Engineer: Our target is the sulfur reduction protein DsrE, and the binder is a nanobody. Which surface does it cover?

Analyst: A patch built from a small, alanine-rich stretch of helix, a neighbouring strand, and loops that offer an acidic residue beside a tryptophan. The structures and the binding effects discussed here are computed, plausible perhaps, but not measured.

Engineer: Here are the sequences, each numbered sequentially along its chain.
Target: MSDLKLVLHVSEADRWHAALGNLVNLTALDDVPDVRVVANGSAVYVLQGEHDQLSHMAKAAAKGVVFQVCQNSLKAHDIPEKALPEWAATVPNGVLALAEAQQGGFAYIKP
Starting nanobody: QVQLVESGGGLVQAGGSLRLSCAASGSLGGNYWMGWYRQAPGKQRDFLAVIYPKGSTVYADSVKGRFTISRDNAKNTAYLQMNSLKVEDTAVYYCAAMVVTPEGERYWGQGTQVTVSS

Computed backbone of the complex, before any changes:
């Protein structure tokens, strides 16, 4: 496993297409880095229901990508945590999660 | 600490079937998924299937329809039923588990060899 650590920050719903392209490429590498995704803002709307982008996220999660969803953003958009897929974890504050990841050596990527 | 032990690998003729088992031991605590990967010589480790505690599954396109993942939550055991095996399925098969937390720690078994002969 690579020593590289990446945190992708998705803050807008319409940026998931780009983020998913990045995840496909990253998880296809011979030496896959440690990848987290932090979703906040309007990006959290996409993390519910059933649709093709969620299916692609589920495959990325199955390959070891960690999805962290901002609780404050869920509350701001009236989305209950139970609406999230089983593979997504929550964090109290997405901005703090990004800062903590960077303090832990994760490179920040904004797709 | 989680320990994963695979069993059920071996030699099988093309067109045949095998059932792999993965028993998880130790304190897993919380919500976790279990899954199967494989690695053929000179290839990267490939995702095959994952099953979540409530029974949701995700499959790689390459094995959908031929492989079925299941779990017994009472035994902390995941199973991979492999049917219609092909020579290209020859690989070391690894069990994995991952706790759904912000840290996302993953655990791997030591692997079990599956060899499919023509």
């Amino acid at each position: 496993m690579s020593d590289l650590k990446l945190v992708l920050h998705v803050s807008e719903a319409d940026r998931w297409h780009a983020a998913l392209g990045n995840l496909v490429n990253l998880t296809a590498l011979d030496d896959v880095p440690d990848v987290r995704v932090v979703a906040n803002g309007s990006a959290v709307y996409v993390l519910q229901g059933e649709h093709d982008q969620l299916s692609h996220m589920a495959k990325a999660a199955a390959k070891g990508v960690v999805f962290q969803v901002c609780q404050n953003s869920l509350k701001a958009h009236d989305i209950p945590e139970k609406a999230l897929p089983e593979w997504a974890a929550t964090v109290p504050n997405g901005v703090l999660a990004l800062a903590e990841a960077q303090q832990g050596g994760f490179a920040y990527i904004k797709p | 600490q989680v320990q994963l032990v695979e069993s059920g690998g071996g030699l099988v003729q093309a067109g045949g079937s095998l059932r792999l088992s993965c028993a998880a031991s130790g304190s897993l605590g919380g919500n976790y998924w279990m899954g199967w990967y494989r690695q053929a010589p000179g290839k990267q480790r490939d995702f095959l299937a994952v099953i979540y505690p409530k029974g949701s599954t995700v499959y790689a396109d390459s094995v959908k329809g031929r492989f079925t993942i299941s779990r017994d939550n009472a035994k902390n055991t995941a199973y991979l039923q492999m049917n219609s095996l092909k020579v290209e399925d020859t690989a070391v098969y690894y069990c994995a588990a991952m706790v759904v937390t912000p840290e996302g720690e993953r655990y791997w078994g030591q692997g079990t060899q599956v060899t499919v002969s023509s």

Engineer: Start in CDR2. Relative to the starting design, would Y52W be expected to raise or lower binding?

Analyst: Neither; predicted binding is about unchanged, so Y52 stays. Y52 rests against the target's E86 and W87. W52 keeps both and adds A62, but the extra aromatic surface apparently brings little by itself.

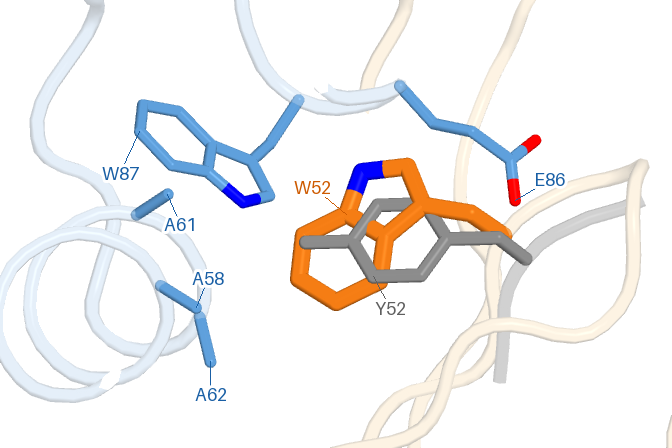
Close-up of Y52W, with the old side chain gray, the new one orange and the target's A58, A61, A62, E86 and W87 blue. The close-ups each come from a single predicted structure, whose polar contacts are dashed; the text counts only contacts that most of the models share.

Engineer: In which direction does the trio S56A, V58Y and P102A push binding?

Analyst: Steeply downward, by prediction, and the current lead stands. S56 hydrogen-bonds E86, V58 lies against A58 and K59, and P102 in CDR3 reaches Q68, A89 and V91. With all three changed, the model finds no reliable placement. Alanine cannot make serine's side-chain hydrogen bond, which may contribute, but the three effects are not separated.

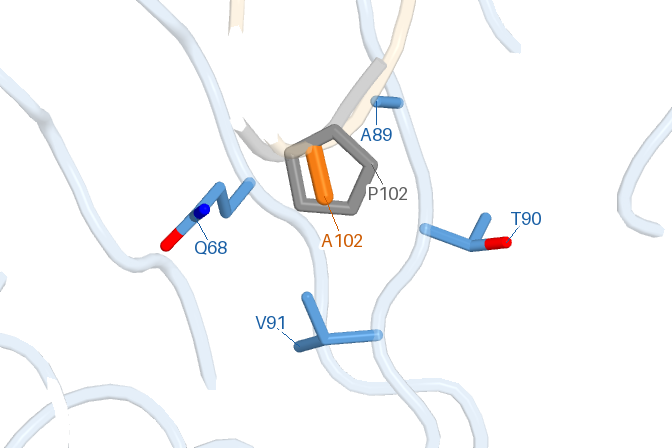
Close-up of P102A, with the target's Q68, A89, T90 and V91 drawn.

Engineer: Does the design with W33Q, Y52W and M98Q show enhanced affinity over the current lead?

Analyst: Yes, greatly enhanced in the prediction, and all three replacements carry forward. W33 in CDR1 and M98 in CDR3 only graze the target. Q33's side chain hydrogen-bonds the backbone of A62, and Q98's does the same at G64. W52 now covers A61, A62, E86 and W87, and N31 gains a hydrogen bond to the backbone of E86, though D61 loses its salt bridge with K59. Since Y52W did little alone, the gain probably rests on the polar glutamines or on the combination.

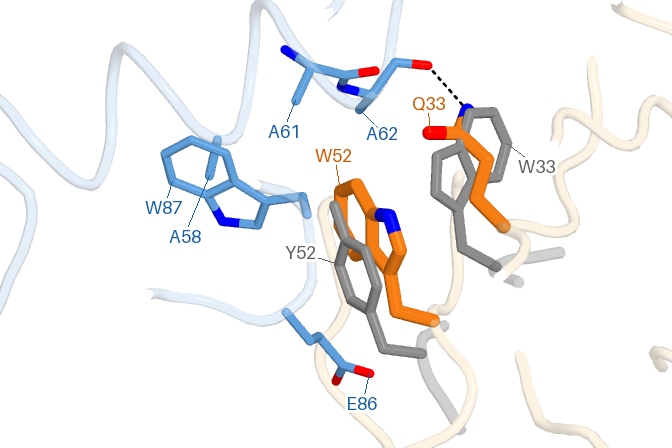
Close-up of Y52W and W33Q, with the target's A58, A61, A62, E86 and W87 drawn.

Engineer: Is binding impaired by P53A, K54R and Q98L together?

Analyst: Yes, impaired, according to the prediction, so none is kept. A53 gains a backbone hydrogen bond to E86, and R54 keeps K54's contacts there. L98, however, only touches G64, where Q98 hydrogen-bonds its backbone, and Q33's bond to A62 disappears too. Leucine's inability to hydrogen-bond through its side chain is a likely factor, though the trio is not separated.

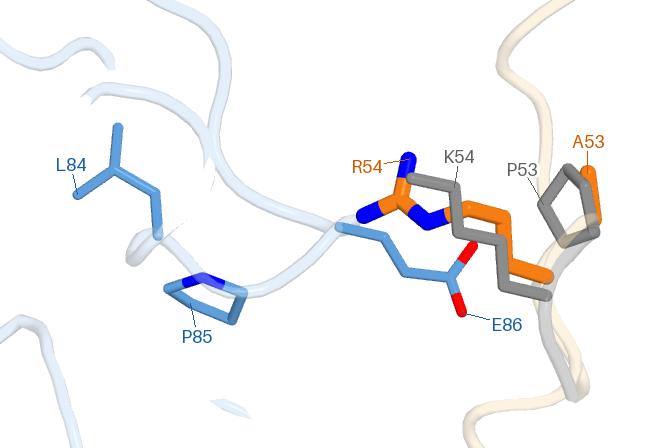
Close-up of K54R and P53A, with the target's L84, P85 and E86 drawn.

Engineer: Relative to the current lead, would S56Y with V58Y be expected to raise or lower binding?

Analyst: Lower it, and by a lot, so S56 and V58 remain. S56 bonds E86 through both backbone and side chain, while V58 nestles against A58, K59 and A62. With two tyrosines, the predicted placement is no longer dependable. Their bulk may be too much for this edge of CDR2, but the pair does not show which one matters more.

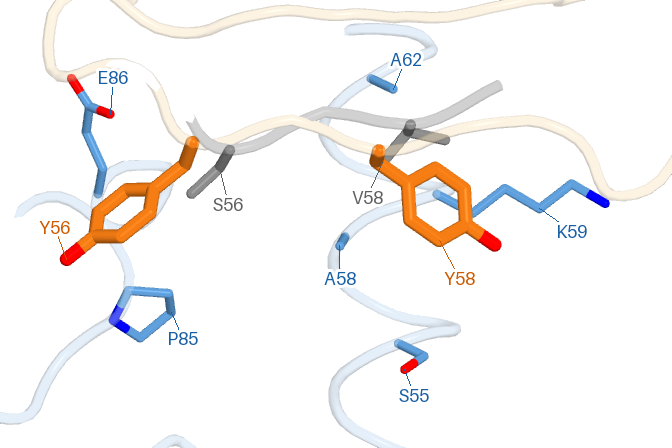
Close-up of V58Y and S56Y, with the target's S55, A58, K59, A62, P85 and E86 drawn.

Engineer: In which direction does P102I push binding?

Analyst: Downward, in the prediction, and P102 stays. Both residues touch Q68, but N31's distant hydrogen bond to E86 is lost. Isoleucine lacks proline's rigid ring, which may leave CDR3 less well held; the local contacts alone don't explain the drop.

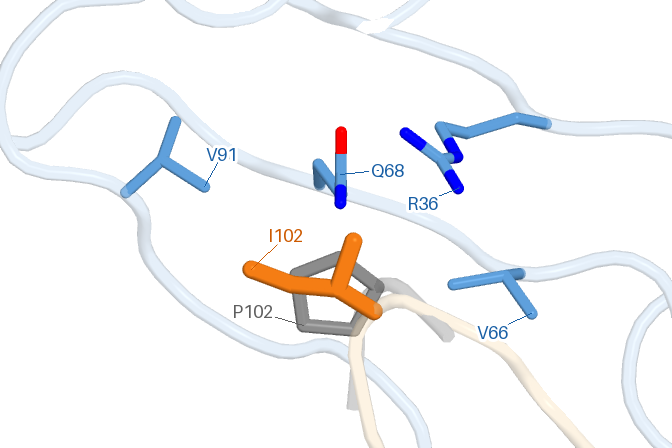
Close-up of P102I, with the target's R36, V66, Q68 and V91 drawn.

Engineer: Does the N31K and K54Y design show enhanced affinity over the current lead?

Analyst: No, it is predicted to be far weaker, and both replacements are dropped. N31's side chain bonds the backbone of E86; K31 holds nothing consistently. Y54 retains K54's backbone bond and contact with E86, but Y37's bond to A62 and V100's contact with W87 vanish. Losing asparagine's hydrogen bond is a plausible cause, though the two changes came together.

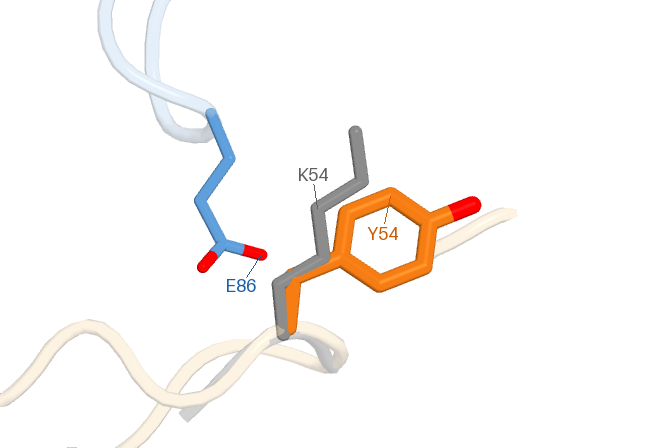
Close-up of K54Y, with the target's E86 drawn.

Engineer: Is binding impaired by G55A in CDR2 plus E103G in CDR3?

Analyst: Yes, impaired in the model, so G55 and E103 stay. A55 gains a backbone hydrogen bond to E86, and D61 regains its salt bridge with K59. E103 lightly touches the target's basic R36, whereas G103 brushes D34 instead. Removing that negative charge may hurt, but the contacts leave the result largely unexplained.

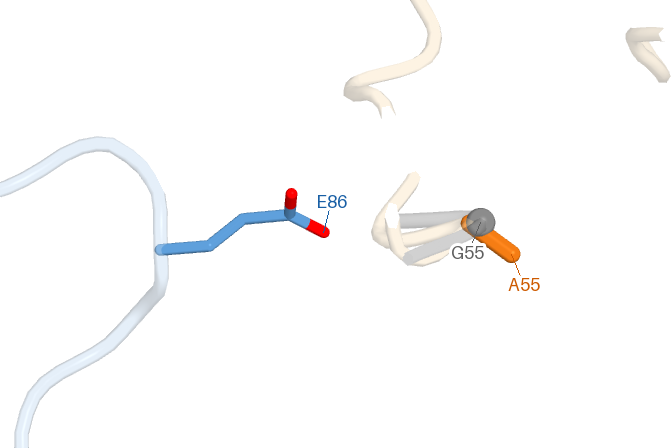
Close-up of G55A, with the target's E86 drawn.

Engineer: Relative to the current lead, would V58N and Q98S be expected to raise or lower binding?

Analyst: Lower it substantially, so neither is adopted. N58 gains a hydrogen bond to S55 but gives up V58's contact with A62. S98 has no lasting contact, where Q98 bonds G64. Serine is shorter than glutamine and may not reach, although the pair leaves the blame shared.

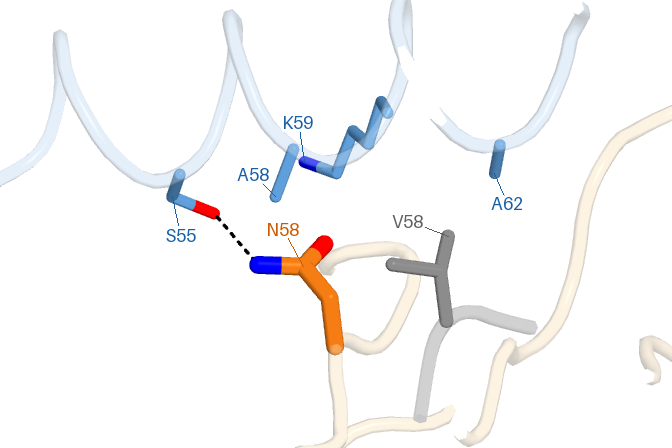
Close-up of V58N, with the target's S55, A58, K59 and A62 drawn.

Engineer: In which direction do Q33K, V99E and V100I push binding together?

Analyst: Sharply downward, on the prediction, and the lead is unchanged. K33 still hydrogen-bonds a helix backbone, now at A61 instead of A62. Residue 99 holds no lasting contact as either V or E, while I100 loses V100's hold on W87 and A89. Bonds from N31 and Y37 go as well. The added charges may disturb the fit, but no single replacement can be blamed.

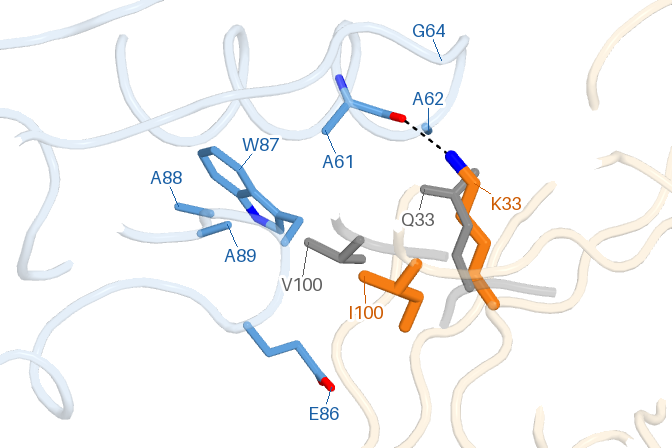
Close-up of Q33K and V100I, with the target's A61, A62, G64, E86, W87, A88 and A89 drawn.

Engineer: Does Q98L, now by itself, show enhanced affinity over the current lead?

Analyst: No, diminished, by prediction, so Q98 stays. L98 rests on G64 without the hydrogen bond Q98 makes to its backbone. Q33's bond to A62 and V100's contact with W87 also go. This isolates the leucine: a greasy side chain appears to be a poor substitute for a polar one here.

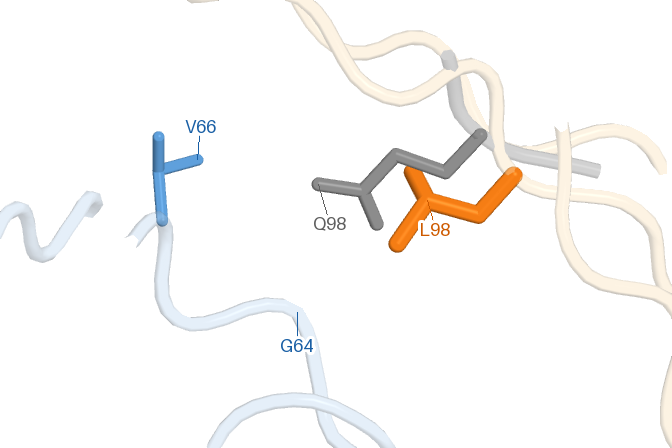
Close-up of Q98L, with the target's G64 and V66 drawn.

Engineer: Is binding impaired by G55Y?

Analyst: Yes, the model has it impaired, and G55 is retained. G55 makes only light contact with E86. Y55 adds a backbone hydrogen bond there, yet N31 loses its own bond to the same residue. The large side chain may crowd this turn.

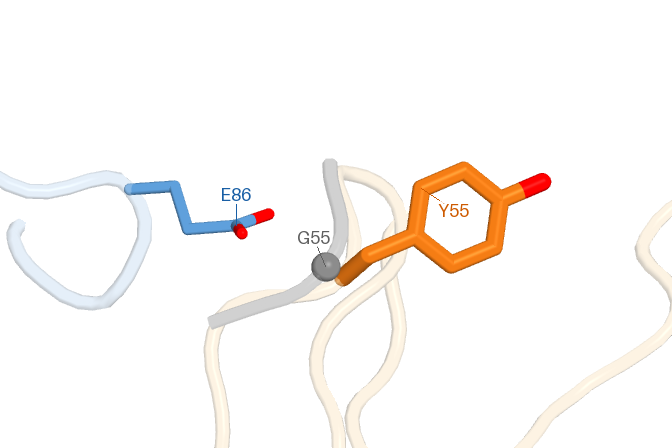
Close-up of G55Y, with the target's E86 drawn.

Engineer: Relative to the current lead, would W52K, P53K and V100M be expected to raise or lower binding?

Analyst: Lower it, very markedly, so the lead holds. W52 spans A61, A62, E86 and W87, P53 just meets E86, and V100 lies on W87 and A89. With the trio in place, no trustworthy placement emerges. Lysine lacks tryptophan's broad aromatic face, a likely loss, but the effects remain entangled.

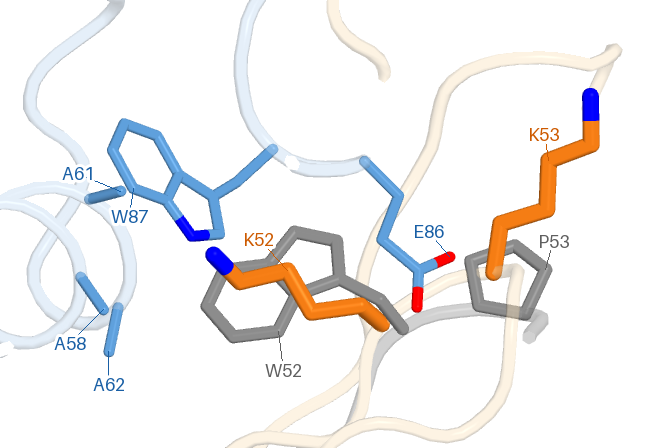
W52K and P53K laid onto the earlier design's pose, with the target's A58, A61, A62, E86 and W87 drawn.

Engineer: In which direction does N31F push binding?

Analyst: Strongly downward, by prediction, and N31 stays. F31 lies against E86 but cannot make N31's side-chain hydrogen bond to its backbone. As a lone replacement, it suggests that nonpolar contact does not compensate for that bond.

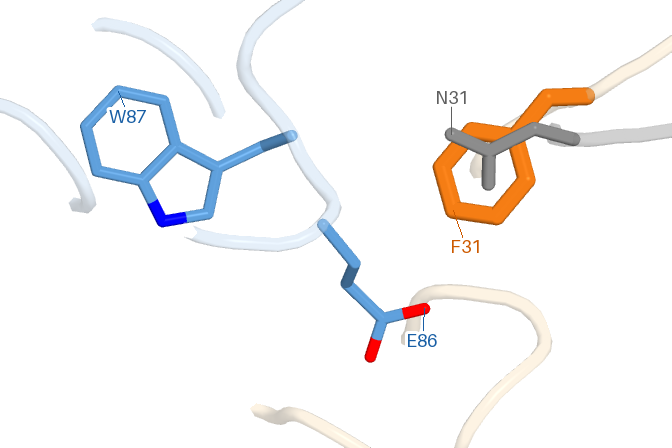
Close-up of N31F, with the target's E86 and W87 drawn.

Engineer: Does the V50L and P53N design show enhanced affinity over the current lead?

Analyst: No, greatly diminished, the prediction says, so both originals stay. V50 sits against A62, and P53 skims E86. The model cannot place the changed design reliably. Leucine's extra size may not suit the spot by A62, though N53 could share responsibility.

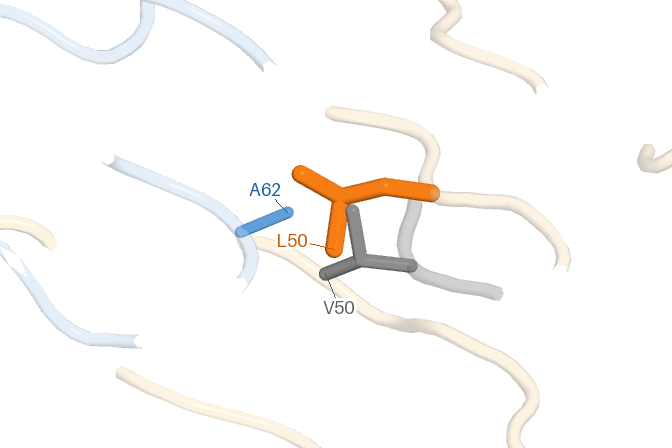
Close-up of V50L, with the target's A62 drawn.

Engineer: Is binding impaired by Q98K with G104P?

Analyst: Yes, severely impaired in the prediction, and neither is kept. K98 preserves the hydrogen bond to G64's backbone, but P104 loses G104's light touch on V66. V100 and P102 also lose contacts with W87 and Q68. Proline's stiffness may reshape CDR3, though the lysine could contribute.

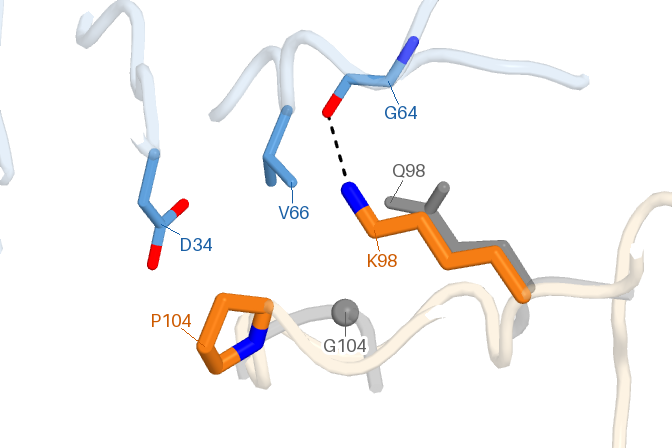
Close-up of Q98K and G104P, with the target's D34, G64 and V66 drawn.

Engineer: Relative to the current lead, would P53K alone be expected to raise or lower binding?

Analyst: Raise it, most likely, and K53 joins the lead. P53 only skirts E86; K53 makes a backbone hydrogen bond to it, although S56 loses some contact there. A positive side chain near acidic E86 is a plausible advantage. The result also shifts suspicion for the earlier lysine-containing trio towards W52K or V100M.

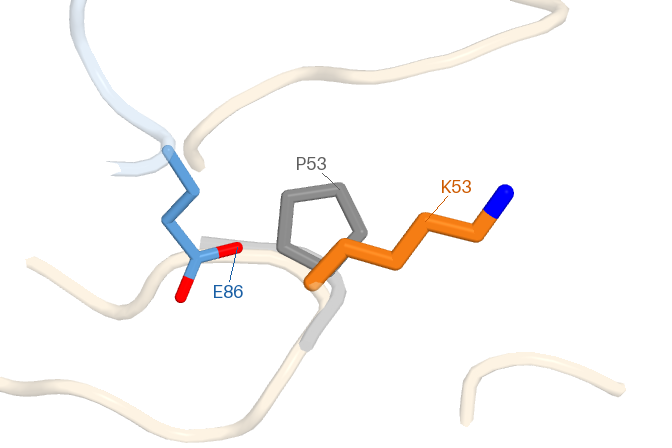
Close-up of P53K, with the target's E86 drawn.

Engineer: In which direction do V50T, K54R and V58I push binding?

Analyst: Downward, in the model, so all three are left out. T50 still meets A62, and R54 adds a salt bridge to E86. I58 touches S55, A58 and K59 but leaves A62. Threonine's added polarity may suit the nonpolar A62 less well; the new salt bridge evidently does not rescue the set.

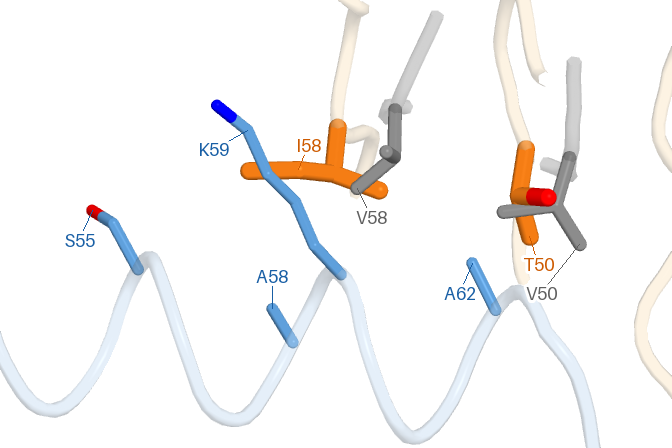
Close-up of V58I and V50T, with the target's S55, A58, K59 and A62 drawn.

Engineer: Does the K54S and V100I design show enhanced affinity over the current lead?

Analyst: Yes, enhanced, by prediction, and both carry forward. S54 keeps the backbone hydrogen bond to E86 and adds one from its side chain. I100 stays on W87 but leaves A88 and A89, while Y37 and S56 each lose a hydrogen bond. Serine's small polar side chain may suit E86, but the pair is not separated.

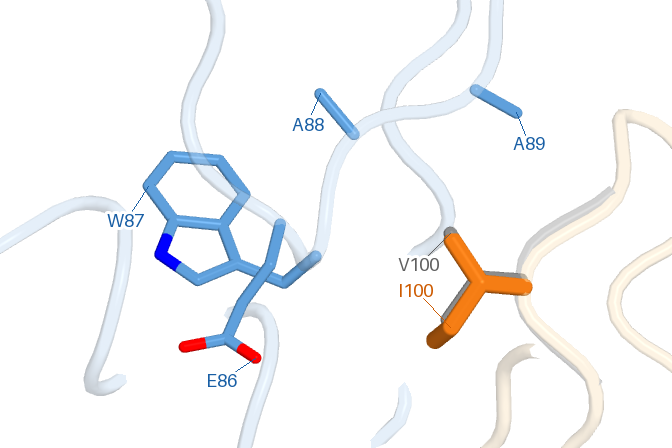
Close-up of V100I, with the target's E86, W87, A88 and A89 drawn.

Engineer: Which design stands as the overall best?

Analyst: This one, carrying W33Q, Y52W, P53K, K54S, M98Q and V100I, and predicted to bind far better than the start.
Final nanobody: QVQLVESGGGLVQAGGSLRLSCAASGSLGGNYQMGWYRQAPGKQRDFLAVIWKSGSTVYADSVKGRFTISRDNAKNTAYLQMNSLKVEDTAVYYCAAQVITPEGERYWGQGTQVTVSS

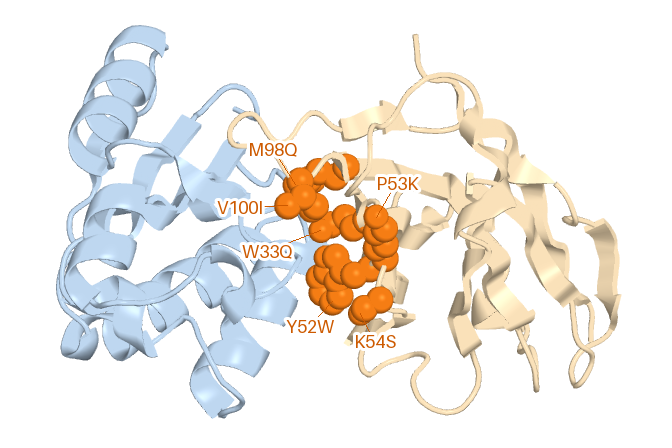
The whole final complex, target pale blue and binder pale orange, with the side chains that differ from the start as orange spheres.

Engineer: So what does this target want from a binder?

Analyst: The predictions favor polar side chains that reach exposed backbone: N31 at E86, Q33 at A61 or A62, and Q98 at G64. The evidence is firmest for N31 and Q98, where a lone phenylalanine and a lone leucine each lower predicted binding.

Around E86, they favor K53, backed by a lone replacement, and S54, seen only alongside I100. G55 is best left small, since tyrosine alone hurts, and S56 has no successful substitute among the sets tried.

Against the helix, V50 and V58 look best kept: larger or more polar residues there appear only in weaker designs, always with other changes. W52 offers broad contact across the helix and W87, though its benefit depends on its partners. I100 fits W87 in the best design but also appears in a much weaker trio, so its own value is open. P102 should stay, as isoleucine alone lowers predicted binding.

Avoid trading the hydrogen bonds at E86 and G64 for greasy contact, and avoid bulk at G55. One new contact is no guarantee: several weaker designs gained a bond while losing others elsewhere.